Minibinder designs against fructoselysine kinase

The target is fructoselysine kinase from Lactobacillaceae.

Target sequence: MKIIAVGDNVADTYIKQKIFFPGGNCVNVAVDAKKAGADVSAYLGMFGDDDRAQHIKKSLTEENVELINCRKVYAPTAQPRVILTDEGDRTFAPGPKNSVMHLLSLRLTPTDFAEIKKFDVVHVGIDSGIENYLDELHHITKVSFDFSDSRNEGYFKRVLPFVDYAFFSGSEMSDEQVEEFAKKYLTLGPEVIVITRGANSAFLLTSQKSYYQKPQKVKVVDTMGAGDSFIAGFLVSYLNKNNLQEAALAASKNAAATCQLSGGFGHQKSF

Starting binder sequence: DEEEILVVKVDDDDTDDALAAKGFAALDALLVRLKLPPRSPDSELTFEPEPAPNGQRYASSEPDNGTGLDVPLFFVR

In silico complex, binder last:
Amino acid sequence: MKIIAVGDNVADTYIKQKIFFPGGNCVNVAVDAKKAGADVSAYLGMFGDDDRAQHIKKSLTEENVELINCRKVYAPTAQPRVILTDEGDRTFAPGPKNSVMHLLSLRLTPTDFAEIKKFDVVHVGIDSGIENYLDELHHITKVSFDFSDSRNEGYFKRVLPFVDYAFFSGSEMSDEQVEEFAKKYLTLGPEVIVITRGANSAFLLTSQKSYYQKPQKVKVVDTMGAGDSFIAGFLVSYLNKNNLQEAALAASKNAAATCQLSGGFGHQKSF
Amino acid sequence: DEEEILVVKVDDDDTDDALAAKGFAALDALLVRLKLPPRSPDSELTFEPEPAPNGQRYASSEPDNGTGLDVPLFFVR
């Protein structure tokens, strides 16, 4: 299967360690999909003009992710700040707000749509900022959308009609809450609703079946990008085999492998 | 291979003349930073007729600005 992720890229900045890692929902999904066995994994987004942007591009190329129609913006890369404790807990603080993703929204062109049409799925995140293009994207390929931890019902009603595979983070939700949430929003258009819950079982729902997937037991190094890796593992398996249970297992294994890396997919650099 | 973009911060009530002046000031500063030749004095900005969904305006220099750097300008508030 072929996947293209369209959205943001960041330098996840570990303040105490004075290192950064490539990151961003779409960058992580693209890398993790290639590791999960995608035949082609691509990224379309906007890069800054700084050393962080150069490192992210190099890291994506080293992971065999294709850069398609990527822009170069004369602005710095976003630097979300991470403080990781000895126990593996993290706190998150915003970086400076003068970055590409803070200043500019991606404008898709006819050339971008022509490239995206070649793929089996386009992956989009809430930080991609391209909701106005989702109707058009849905006409040319399958749409994967990560709503993250959003609970904005008005936003869901606006976006879900144009989404085939919808992903949510619901770590606080009980089994009853995930079932109610998934059933409600499945009616708005998606083929699949997926709700991840960290150390608790993920819930997956289609019109024909539901499934709970236990997370794999591994020694956790860093949970950065585990949700993104779950998404990527799910998409690669589901689009190749059309089997919900196999895709859920593949997703959990991909997420577990990511938890054993520092950052989303490694490639640390000192600053 | 890669589309290059210059971001220009503007005020909500800037006229087209003010946008053009700010756009060229930003381009001239970038040329100095990149150690490229100054732009042609005959350069003009051509704005796209339709703004982006988020209110961004897009322009390019016309005719060729003579610098070898052909960069679209995105005007943001």

All structures and binding outcomes here are computed predictions, with no measurements behind them.

The P53->R variant is predicted to engage the target more strongly than the starting binder. In this binder loop, proline rests against target N132, whereas arginine lies against target Y133. The longer side chain may reach the aromatic ring more easily. This design becomes the parent sequence.

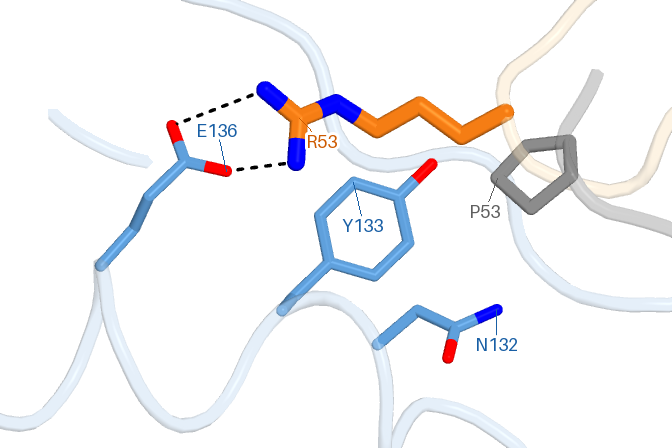
P53->R is shown with target N132, Y133 and E136, the old side chain in gray, the new one in orange and target residues in blue. The close-ups each come from a single predicted structure, whose polar contacts are dashed; the description keeps to bonds found in a majority of the models.

P72->T, in the third strand, gives a binder computed to be tighter than its parent. Proline has no stable target contact, and threonine only grazes target R107, so the benefit may be indirect, perhaps because threonine suits a strand better. Binder E3 replaces E48 as the salt-bridge partner of R107, and binder R53 gains a backbone hydrogen bond with target N132. The change is kept.

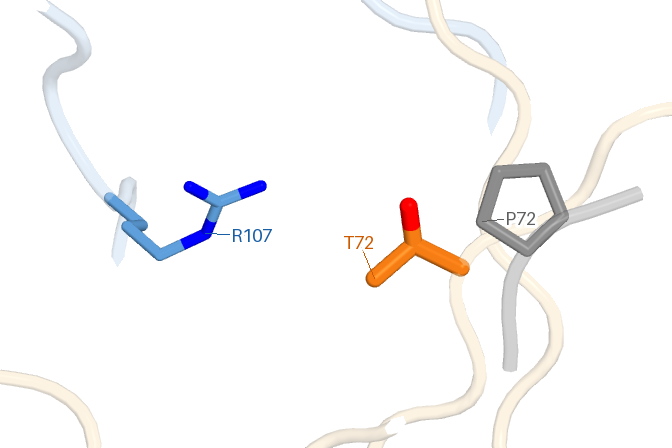
P72->T is shown beside target R107.

With R53->P, the binder is expected to hold the target about as firmly. The restored proline keeps the backbone hydrogen bond and the packing at target N132 and Y133, losing only a salt bridge to target E136. Arginine therefore seems dispensable once T72 is present. The parent sequence retains R53.

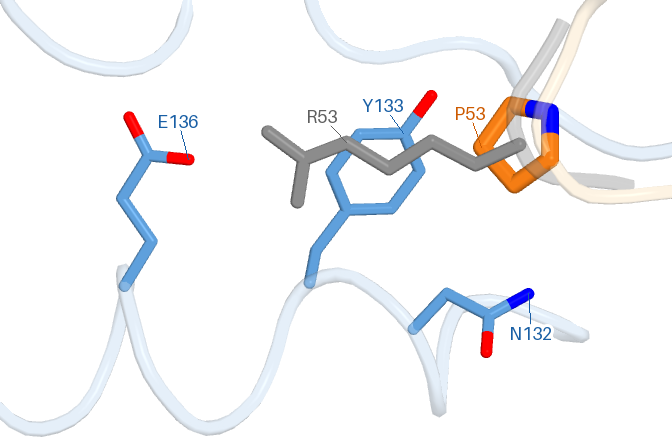
R53->P is shown with target N132, Y133 and E136.

Predicted engagement fades with E2->D/E3->V/I5->V/K9->N, in the opening loop and first strand. Binder position 2 switches its salt bridge from target K57 to R107, V3 loses the glutamate's bridges to target R71 and R107, and N9 loses a glancing contact with target L103. V5 keeps the isoleucine's partners, though with less nonpolar bulk. No single change can be blamed, and none is kept.

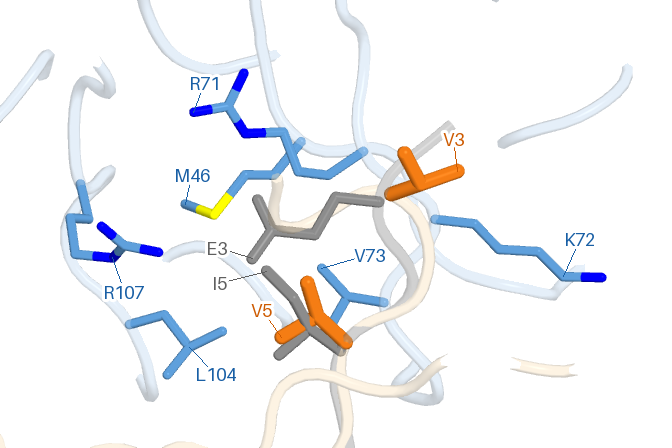
I5->V and E3->V are shown with target residues including R71, K72, V73 and R107.

E4->L/I5->L/L34->E/A52->Q yields a binder predicted to be far looser. In the parent sequence, first-strand E4 and helical L34 contact target Y74, I5 pairs its backbone with target K72 and Y74, and loop residue A52 leans on target R107. The variant cannot be placed reliably, so its contacts are unknown. Losing a hydrogen bond to Y74 and putting charge against its ring are plausible costs. The parent stands.

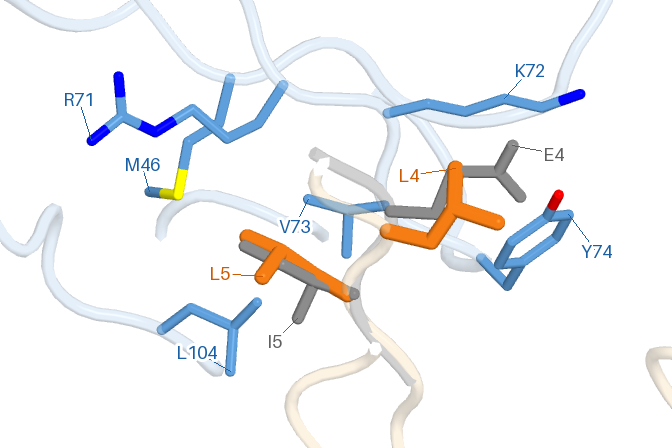
I5->L and E4->L are shown with target residues including R71, K72, V73 and Y74.

With E3->Q/V7->W/L34->Y/Y58->Q, the modelled hold is less firm. Neutral Q3 gives up the salt bridges to target R71 and R107, and bulky W7 meets only target L103, where valine also reaches L104. Binder Y34 and Q58 still contact target Y74 and R107, respectively. The effects cannot be separated, and the set is dropped.

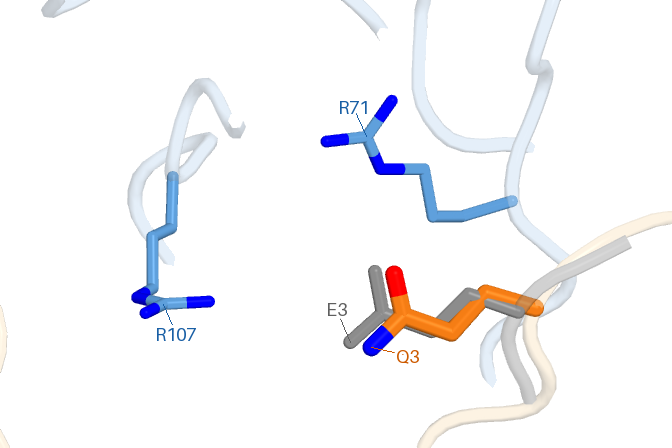
E3->Q is shown with target R71 and R107.

The E4->D variant's engagement is predicted to weaken. Both acids pack against target Y74 and hydrogen-bond to it, so the contacts do not explain the loss. The shorter aspartate may reach from the first strand with poorer geometry. E4 stays.

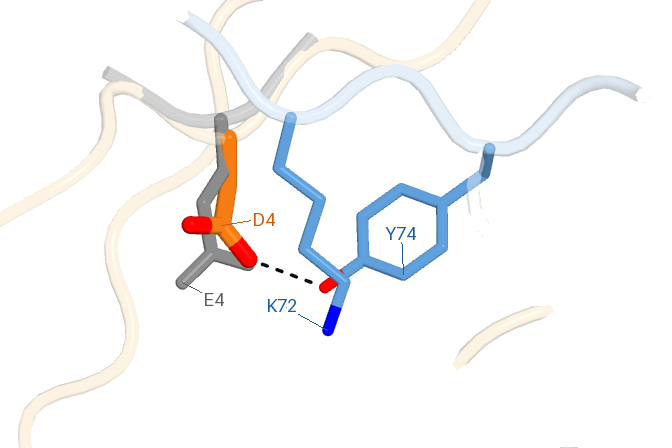
E4->D is shown with target K72 and Y74.

Y58->H, in the second strand, is computed to bind more loosely than the parent sequence. Tyrosine packs against target R107, while histidine only brushes it. The larger ring probably offers arginine a better surface, and a regained salt bridge from binder E48 to R107 apparently does not compensate. Y58 is retained.

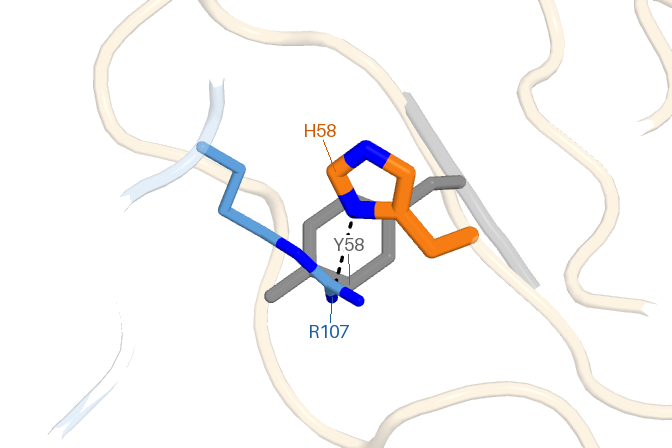
Y58->H is shown beside target R107.

With N54->E, the binder is expected to hold less firmly. The loop asparagine sits against target S105, but glutamate finds no lasting partner. Binder R53 also loses its hydrogen bond to target N132 and its packing with Y133, suggesting that the longer, charged side chain unsettles the loop. Elsewhere, binder I5 replaces V7 against target L104, and binder E48 bridges to target R107. The change is discarded.

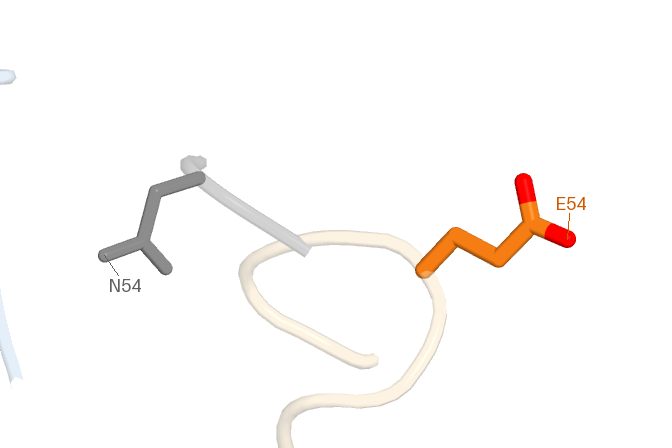
N54->E is shown with the old binder overlaid on the new pose.

Predicted engagement falls sharply with I5->V/L6->F/R53->A/F74->Y. In the parent sequence, I5 packs against target R71 and V73, L6 skims target Y74, R53 meets target N132, Y133 and E136, and F74 lies on target L104 and R107. No trustworthy placement emerges for the variant. Disturbing several parts of the interface together may be responsible, and the parent is unchanged.

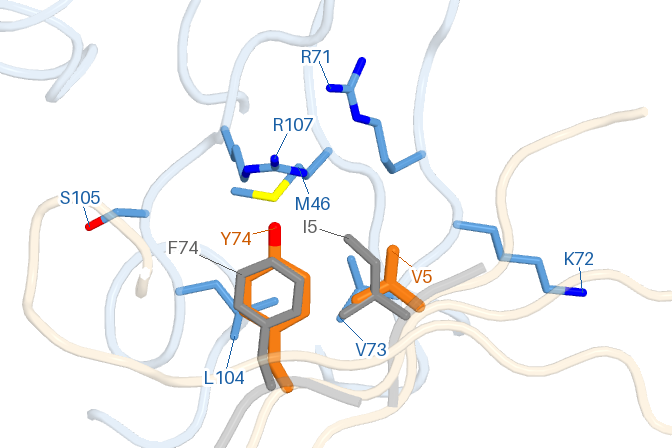
I5->V and F74->Y are shown with target residues including R71, V73, L104 and R107.

L6->M/N54->L/Y58->F/T72->N gives a looser predicted binder, in a different pose. Binder N72 now hydrogen-bonds along target H102 to S105, and position 6 grazes target L103 instead of Y74. Meanwhile, L54 and F58 lose touch with target S105 and R107. New bonds at one position apparently do not make up for the wider rearrangement, and these changes are left behind.

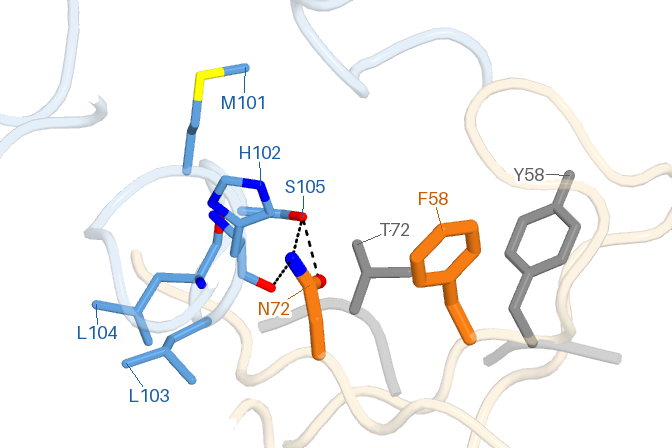
T72->N and Y58->F are shown with target M101 through S105, the old binder overlaid on the new pose.

With Q56->Y, the modelled hold is about as firm as before. The loop glutamine hydrogen-bonds to the backbone of target L103, whereas tyrosine bonds to that of S105 and packs against L104 and S105. Binder N54 loses its S105 packing and R53 its bond to target N132, so gains and losses may cancel. Q56 stays.

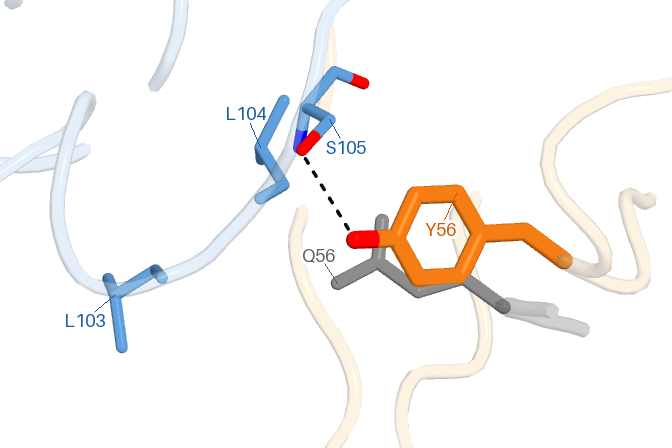
Q56->Y is shown with target L103, L104 and S105.

The E2->D/E3->M/S61->Y/F74->I variant's engagement is predicted to intensify. Binder D2 bridges to target R107 instead of K57, and binder E48 joins it there. M3 trades the glutamate's salt bridges for packing against target N69, keeping its backbone bond to target K72. I74 retains target L104 but leaves R107, and second-strand position 61 remains without stable contact. A better arrangement of acids around R107 could contribute, but no change is isolated. All four enter the parent sequence.

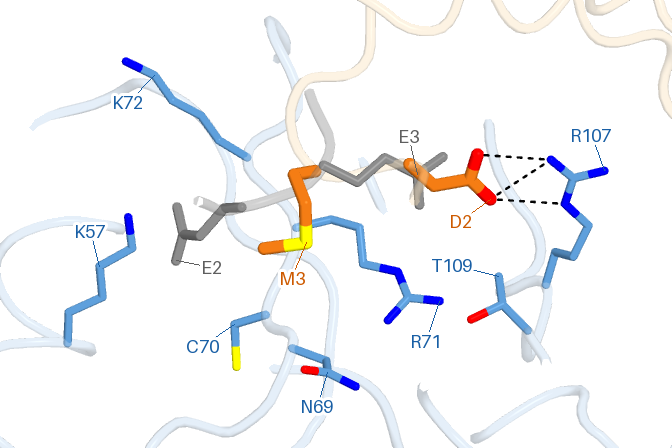
E3->M and E2->D are shown with target residues including K57, N69, R71, K72 and R107.

D2->Q/R33->Q/E48->W/Q56->N is computed to loosen binding. Binder positions 2 and 48 lose their salt bridges to target R107, although tryptophan packs there, and helical position 33 loses its bridge to target D49. The shorter N56 no longer hydrogen-bonds to target L103. Lost charge pairing is a plausible cause, and the parent is kept.

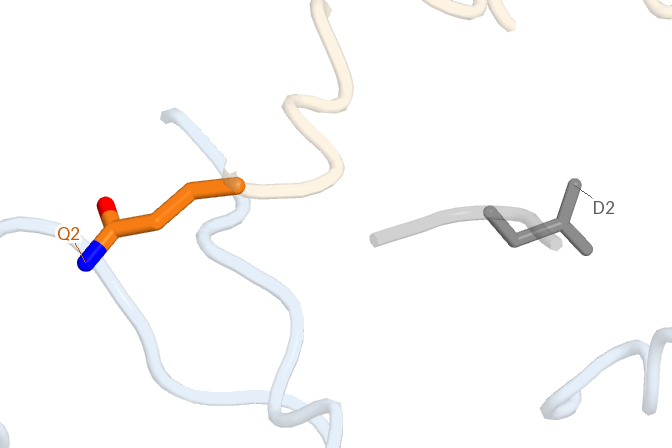
D2->Q is shown with the old binder overlaid on the new pose.

The best design carries E2->D/E3->M/P53->R/S61->Y/P72->T/F74->I. Its interface is confidently modelled, and it is predicted to bind far better than the starting binder.

Final binder sequence: DDMEILVVKVDDDDTDDALAAKGFAALDALLVRLKLPPRSPDSELTFEPEPARNGQRYASYEPDNGTGLDVTLIFVR

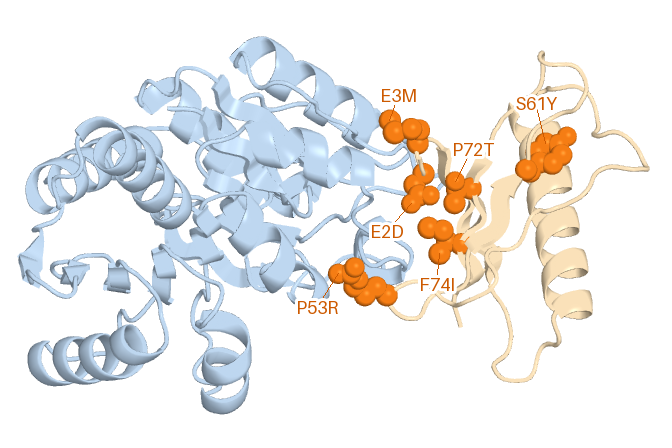
The final complex shows the target in pale blue and the binder in pale orange, with side chains that differ from the start as orange spheres.

The predictions favor a binder whose positions 3 to 5 pair backbone to backbone with target K72 and Y74. Around that pairing, the best design sets E4, L30 and L34 against target Y74, I5 against target R71 and V73, and the branched, nonpolar V7 and I74 on the patch formed by target L103 and L104. Target R107 appears best served by the ring of binder Y58 with acids nearby, here D2 and E48, while binder R33 complements target D49.

Single changes support glutamate over aspartate at binder position 4, tyrosine over histidine at 58, asparagine over glutamate at 54 beside target S105, and threonine over proline at 72. Position 53 accepts arginine or proline once T72 is present, and 56 accepts glutamine or tyrosine. The predictions also discourage replacing binder I5 or L34, enlarging V7, or stripping several salt bridges without replacement, though those cautions rest only on combined changes.